Biochemist: The target is a Sphingomonas transferase: MGFLNFSEAFVHYFDLMERYPEYQIAVIDRDRDYVVATGNLIPMFYDDPSNLPERGWDWALQCAAETTSCAPNMVVGLSVSVPDAHRNRGLARVVLGAMRNLVESKGLGKPFLPVRPTMLEQHLDMDIADYAILRRDDGRLYDPWLRSHERAGGRMVSLCRKSMVIEKPVGFWEAWSGQLYERSGNYPIAGGLAPVAIDLERGMGSYVEPNVWYN

The starting design is a 68-residue minibinder: MKILKELKVPDLDSKTKVVTVNKDNLKEYIKQWIKLVFKNGPFGIDLSDKKVDEIYEELKEEVKERLK

Computed backbone of the complex, before any changes:
């Protein structure tokens, strides 16, 4: 208990950060000398970058873990973290810019990112393919996080519909949602980009998160 | 010894700097990452430093067990 990221691929996360600290970005407050935002990148070798996998985030961790002995030819950005208290300081844009500059400075081109559309939770009646291309009247992308990536110089490449897969007992999902599930079915979950599929006969719930590949 | 590499980025806030991590500060980076993840999670949890230390050790132990 107490673990927030329980996809099977998460087991590789800390080992990769330890192996590649020079790919991990921190924004530091000069006055207080502590971290106020982070960006995480992992290098890998992948011979088919024109065909980005449907397993997005999970795949990136697995691929990087399997290719640590190869000279890297690509970098995936796994996360950007900015606390709510700092959200209006432009730190997300700073982190995204730093990620792109770092990857380019290493001669590895542009990073690939399996991006979570932050407002898709509020539009689960839409397929992500239709949602991800919505635009405002001013021509900018509707989704604020996709818009941030576009503004940082990224372009939408493809979807990764199974970017993160979490399979856990029903009780895990009940604790997460604060709801008891008395029938099998699909249930929304706070922060989810898809419903959790509860199967009471198996005693399991399945969450499959779609992302958008950016480069 | 200067152990952090400062990156050049457009920065509208002169009170910040952007760096990469190194092996000497990796543990502290991971602990602060845990704190950020819980704060930005669906429940917005502000972890105490003690609880962050506990989670860090639990994650390291679980990862070691799963990588055997």
């Amino acid at each position: 208990m107490g673990f927030l990221n329980f996809s099977e691929a998460f087991v590789h996360y800390f080992d990769l950060m330890e192996r590649y600290p020079e790919y991990q970005i921190a924004v530091i407050d000069r006055d207080r000398d502590y971290v106020v935002a982070t960006g995480n990148l992992i290098p890998m070798f992948y011979d088919d970058p024109s065909n980005l996998p449907e397993r997005g985030w999970d795949w990136a961790l697995q691929c990087a873990a399997e290719t640590t002995s190869c000279a890297p030819n690509m970098v995936v950005g796994l996360s950007v973290s900015v606390p709510d208290a700092h959200r209006n300081r432009g730190l997300a844009r700073v982190v995204l810019g730093a990620m792109r500059n770092l990857v380019e400075s290493k001669g590895l081109g542009k990073p690939f990112l399996p991006v979570r559309p932050t407002m898709l939770e509020q539009h689960l009646d839409m397929d992500i393919a239709d949602y991800a291309i919505l635009r405002r009247d001013d021509g900018r992308l509707y989704d604020p996080w996709l818009r941030s990536h576009e503004r940082a110089g990224g372009r939408m490449v493809s979807l990764c519909r199974k970017s993160m897969v979490i399979e856990k007992p029903v009780g895990f999902w009940e604790a997460w949602s604060g709801q008891l599930y008395e029938r099998s079915g699909n249930y929304p979950i706070a922060g989810g980009l898809a419903p959790v599929a509860i199967d009471l006969e198996r005693g399991m719930g399945s969450y499959v998160e779609p992302n958008v590949w950016y480069n | 010894m200067k152990i952090l590499k400062e990156l050049k980025v457009p920065d509208l806030d002169s009170k910040t700097k952007v760096v990469t991590v190194n092996k000497d500060n990796l543990k502290e980076y991971i602990k602060q990452w845990i704190k950020l993840v819980f704060k930005n999670g669906p429940f917005g949890i502000d972890l105490s430093d003690k609880k962050v230390d506990e989670i860090y050790e639990e994650l390291k132990e679980e990862v070691k067990e799963r990588l055997k």

Where do they meet?

Structural biologist: The binder's strand pairs with the target strand around A26 and I28, while its helices lie against target F10, F14, M17 and the neighboring sheet. All structures and binding outcomes here are computed predictions, not assay measurements.

Biochemist: Round 1 is K15Y+T16D+K23I+Y29S. Binder K15 and T16 hydrogen-bond to target R30, T16 touches target V27, and K23 grazes target P21. Binder Y29 sits against target M17, Q24, A26 and T38, hydrogen-bonding to target N40. What happens?

Structural biologist: Binding is predicted to weaken greatly, with no reliable placement of the binder. Losing the Y29 ring is a plausible cause, though not isolated here.

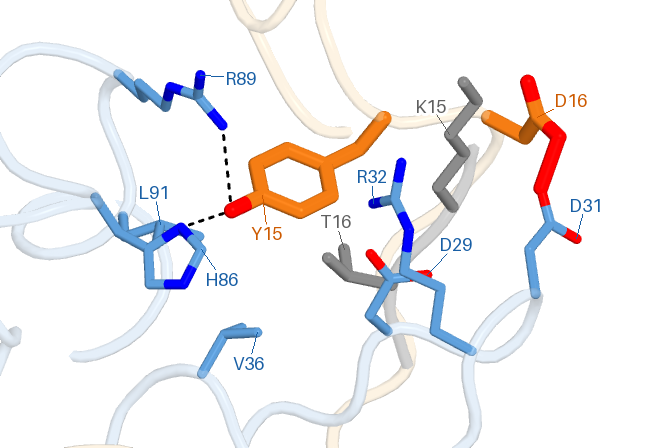
K15Y+T16D near target D29, V36 and L91, with old side chains gray, new ones orange and target residues blue. In every panel, a dashed line is a polar contact in that particular model; only those that persist from model to model count as bonds in the text.

Biochemist: Round 2 is D13V+K15M+L26A+E62F. Binder D13 salt-bridges target R89, K15 bonds to target R30, L26 touches target M17 and E18, and E62 has no steady partner.

Structural biologist: This is expected to hurt. V13 meets target V94 and M15 keeps the backbone bond, but A26 only brushes target P21. The lost salt bridge and leucine packing may both matter.

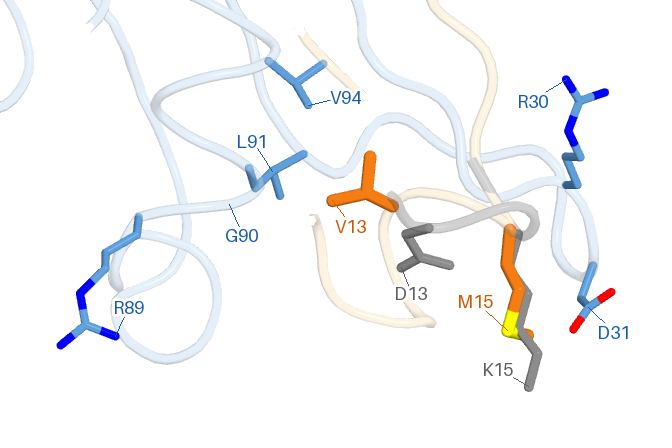
K15M+D13V near target R30, R89 and V94.

Biochemist: And round 3, N22Y+R66W? Binder N22 skims target P21, and R66 rests on target V11.

Structural biologist: It is inferior by the score. No dependable complex emerges, so contacts cannot show which aromatic is responsible.

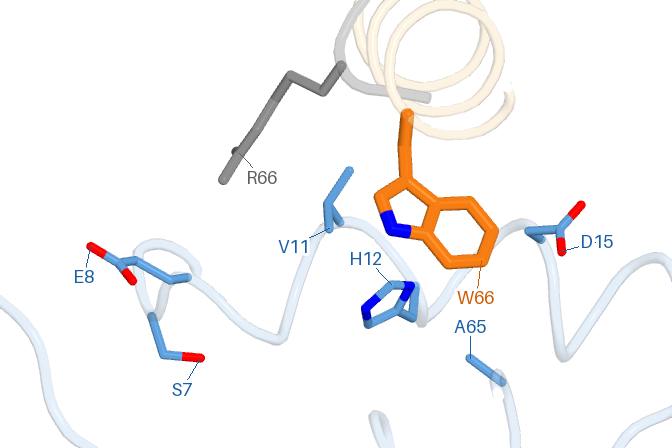
R66W near target E8, V11 and D15.

Biochemist: Round 4 brings V63P+L67F. Binder V63 contacts target F14, while L67 hardly reaches target D15.

Structural biologist: Predicted binding is essentially unchanged. F67 settles against target E8 and V11, perhaps offsetting packing lost at binder 63 and 66. The start remains the working design.

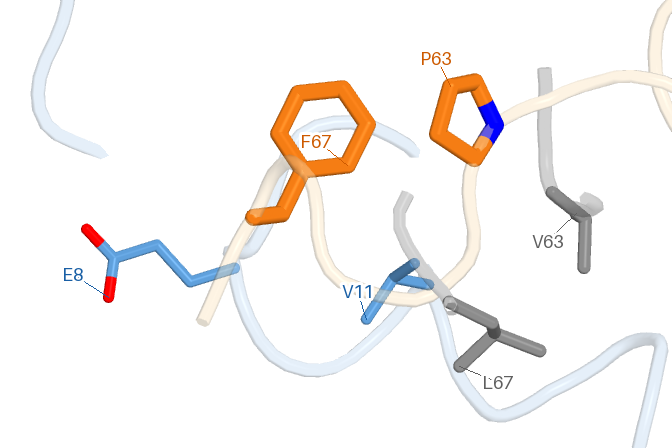
L67F+V63P near target E8 and V11, with the old binder overlaid on the new pose.

Biochemist: What about round 5, V21I+K60E? Binder V21 has packing and backbone bonds with target P21 and Q24; K60 has no lasting contact.

Structural biologist: The modelled interface improves, and both mutations enter the working design. I21 adds a backbone bond to target E22, and binder W33 reaches target M17. Isoleucine may seat the loop better, although its effect cannot be separated from K60E.

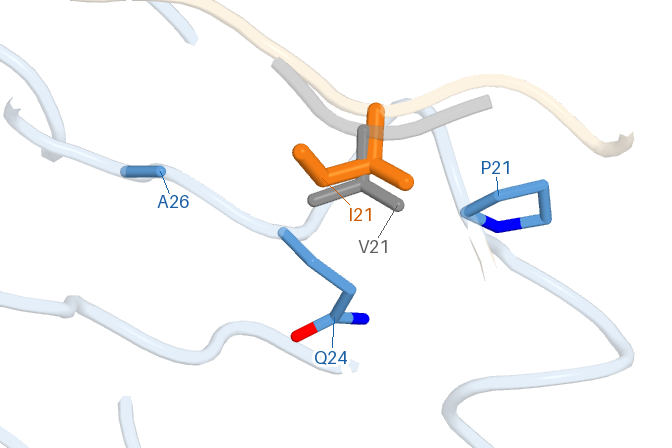
V21I beside target P21, Q24 and A26.

Biochemist: Round 6 is V18F, at a strand residue touching target V27.

Structural biologist: It is far inferior by the score. The ring additionally reaches target V94, V95 and A98, but binder I21 and Y29 lose hydrogen bonds to the target backbone. Its bulk probably displaces neighboring parts of the interface.

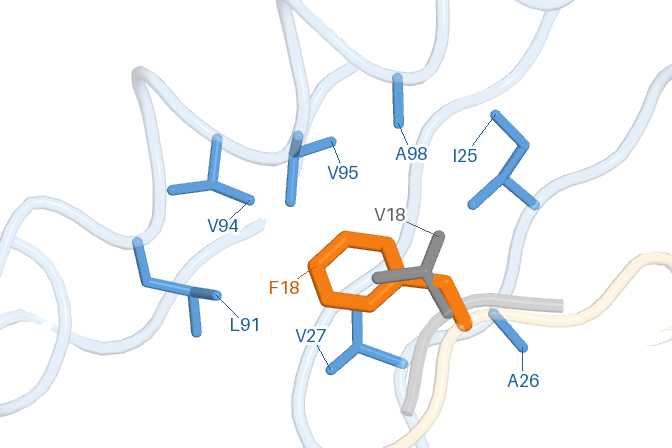
V18F among target V27, V94, V95 and A98.

Biochemist: In round 7, I30L changes a first-helix residue lying on target F14.

Structural biologist: That is predicted to strengthen binding, and joins the working design. L30 spans target F14, M17 and E18. Leucine branches farther from the backbone than isoleucine, which seems to suit this helix face.

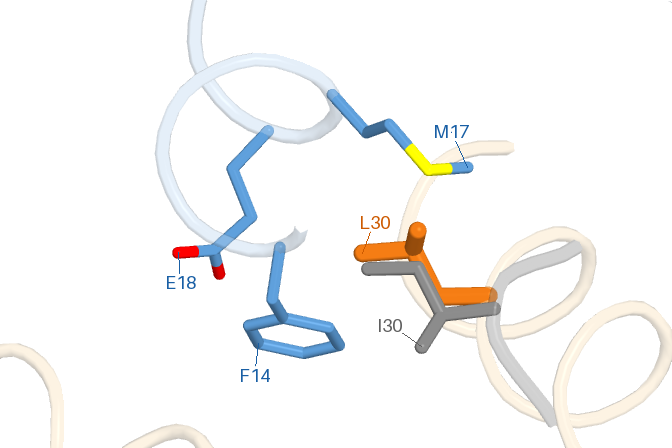
I30L against target F14, M17 and E18.

Biochemist: Round 8 is Y29L alone. The tyrosine nestles among target M17, Q24, A26 and T38 and bonds to target N40.

Structural biologist: The modelled interface deteriorates sharply, leaving no trustworthy arrangement. Hydrophobicity is apparently insufficient, since leucine lacks tyrosine's reach, flat ring and hydroxyl.

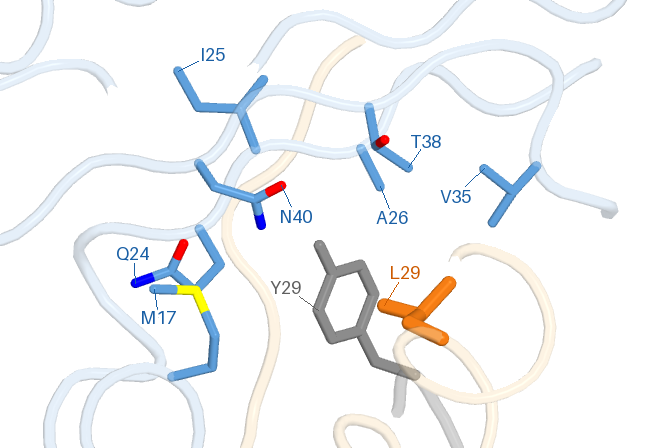
Y29L near target M17, Q24, T38 and N40.

Biochemist: Round 9 combines L7A+K51G+E58Q+E60F. Binder L7 touches target I25, K51 has no regular partner, E58 touches target F6, and E60 lies on target F14 near the like-charged target E18.

Structural biologist: These are expected to hurt badly, and the binder's position becomes uncertain. Trimming L7 or putting glycine in a helix could outweigh any relief of repulsion.

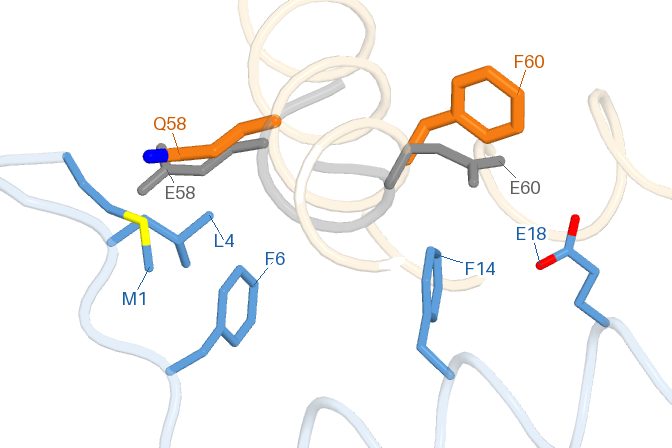
E58Q+E60F near target F6, F14 and E18.

Biochemist: How does round 10, I21L+N40Y, fare? Binder I21 has backbone bonds to target P21, E22 and Q24; binder N40 bonds to target S81.

Structural biologist: Binding is predicted to weaken substantially. Y40 lies against target S81 and bonds to target V82, but L21 loses the bond to target E22, and binder Y29 leaves target M17, Q24 and T38. Either mutation might unseat that tyrosine.

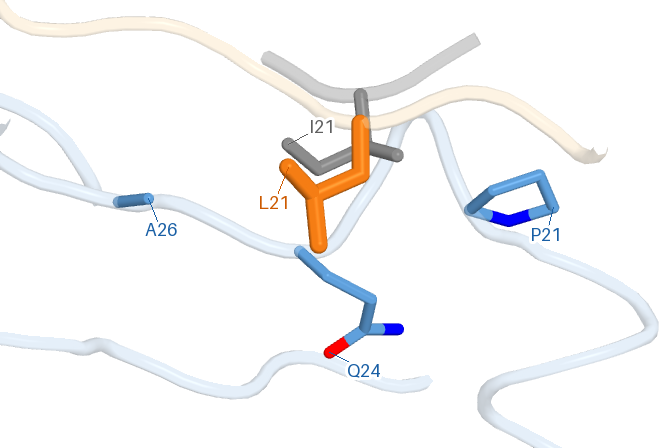
I21L beside target P21, Q24 and A26.

Biochemist: Round 11 is K15E+I21P+Y29F+E60N. In order, the old residues engage target R30, the target stretch from P21 to Q24, the pocket at target N40, and target F14.

Structural biologist: The score puts it far below the working design, without a credible docking. Proline removes a backbone hydrogen-bond donor and phenylalanine removes the hydroxyl; either could be costly.

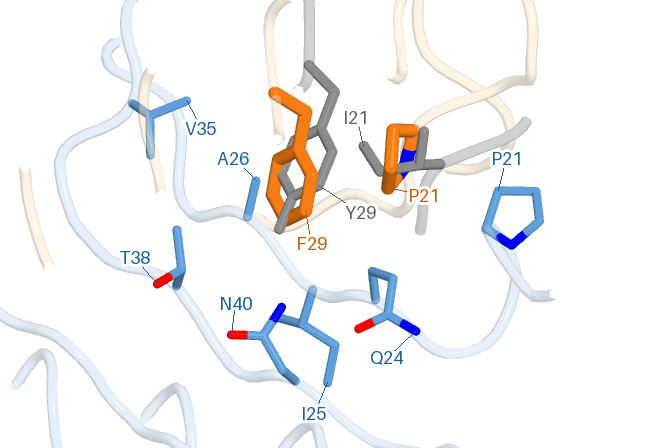
Y29F+I21P near target P21, Q24 and N40.

Biochemist: Round 12 tries L7I+D13G+S14D+K23V. Those binder residues respectively touch target I25, pair with target R89, bond to target R30 and graze target P21.

Structural biologist: The modelled interface deteriorates severely, and no placement is convincing. Altered loop flexibility and charge might contribute, but the cause is unresolved.

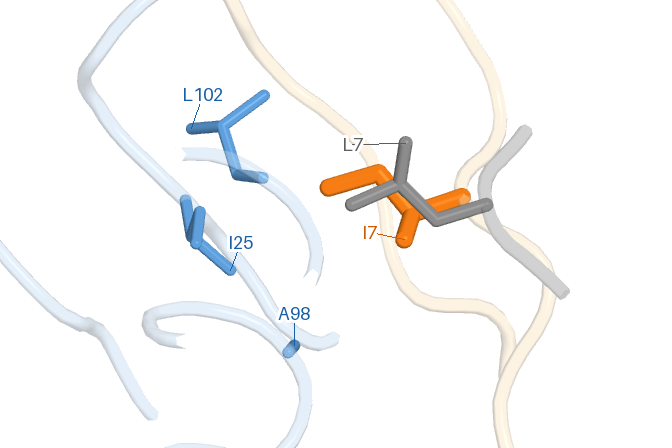
L7I near target I25, A98 and L102.

Biochemist: Round 13 is K15G, where the binder's backbone bonds to that of target R30.

Structural biologist: It is expected to make little difference, and is not kept. Glycine preserves the bond, suggesting that the lysine side chain is dispensable.

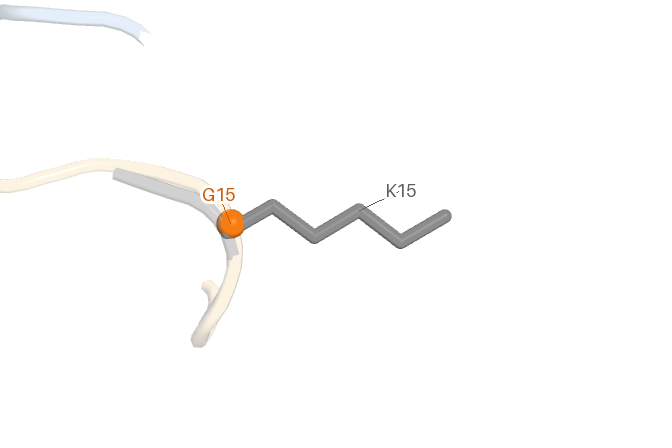
K15G, with no target residue close enough to be drawn.

Biochemist: And K17G+V18K in round 14? Binder K17 pairs with target I28 and leans on target R30; V18 lightly touches target residues including V27, V94 and A98.

Structural biologist: Binding is predicted to weaken drastically, with no well-defined complex. Glycine may loosen the strand, while lysine brings charge into hydrophobic surroundings.

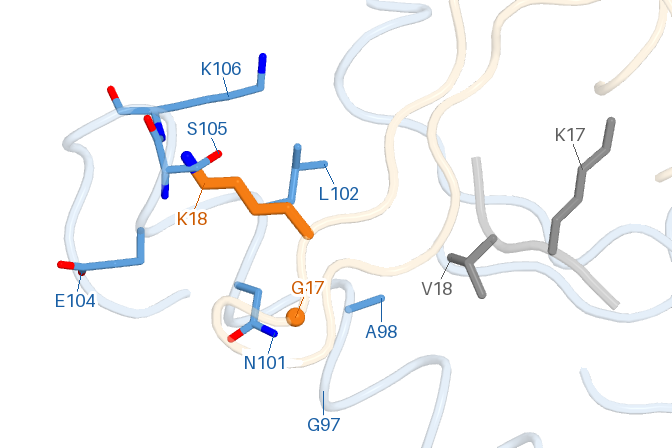
K17G+V18K overlaid on the earlier design's pose, near target A98, N101 and L102.

Biochemist: Round 15 is L30G+E62R. Binder L30 covers target F14, M17 and E18, and E62 now touches target V11.

Structural biologist: This pair is expected to hurt considerably. The binder shifts and G30 holds no steady contact, although R62 salt-bridges target D15, close to the like-charged target R19. That bridge probably cannot replace the leucine's packing.

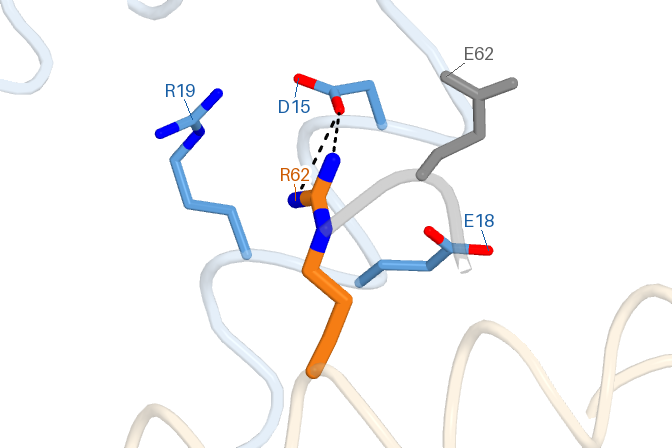
E62R near target D15, E18 and R19, with the old binder overlaid on the new pose.

Biochemist: Round 16 is T16Y+L26I+L59K+R66L. Binder T16 contacts target V27, I28 and R30; L26 touches target E18; L59 meets target F6, F10 and F14; and R66 engages target F6 and V11.

Structural biologist: It is superior by the score and becomes the working design. Y16 keeps the backbone bond to target R30 and spreads over target V27, V36 and L91. I26 touches target M17, E18 and P21, K59 retains target F10 and F14, and L66 retains target V11. Broader hydrophobic packing may explain the gain, but no single mutation can take credit.

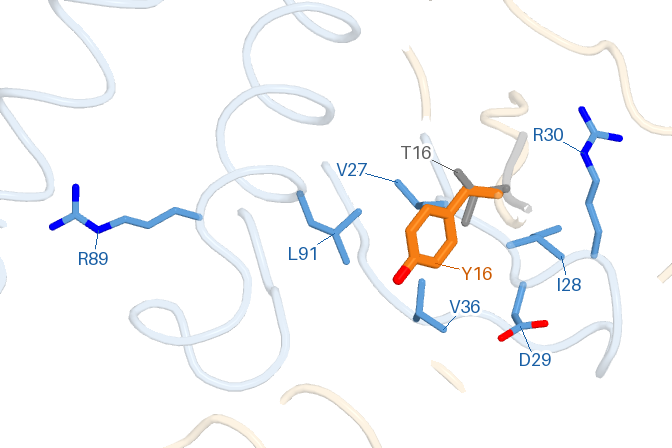
T16Y among target V27, R30, V36 and L91.

Biochemist: Which design is best overall?

Structural biologist: The one carrying T16Y+V21I+L26I+I30L+L59K+K60E+R66L. It is far superior to the start by the score, with a confidently predicted interface: MKILKELKVPDLDSKYKVVTINKDNIKEYLKQWIKLVFKNGPFGIDLSDKKVDEIYEEKEEEVKELLK

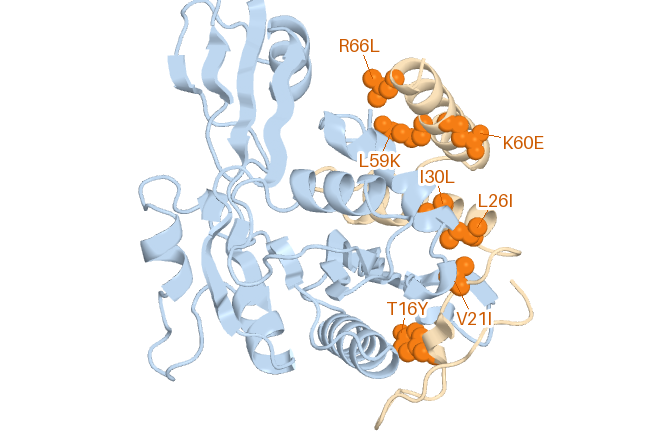
The final complex, with the target pale blue, the binder pale orange and side chains that differ from the start as orange spheres.

Biochemist: So what does this target want from a binder?

Structural biologist: The predictions favor backbone pairing from binder positions 15 to 21 along target R30, I28, A26 and Q24. Within that stretch they favor a small hydrophobic valine at 18 and, on evidence from combined mutations, tyrosine at 16 and isoleucine at 21. The side chain at 15 appears optional.

On the binder's first helix, they favor tyrosine at 29, reaching target N40, and leucine at 30, covering target F14, M17 and E18. Binder I26 and W33 extend that packing, though W33 is never varied.

They disfavor a bulky ring at binder 18 and replacing the tyrosine at 29. Less certainly, they disfavor charge at 18, proline at 21, glycine at 17, and stripping the side chains at 26 or 30. Added contacts are not expected to help when they disturb the strand pairing or the seating of binder Y29.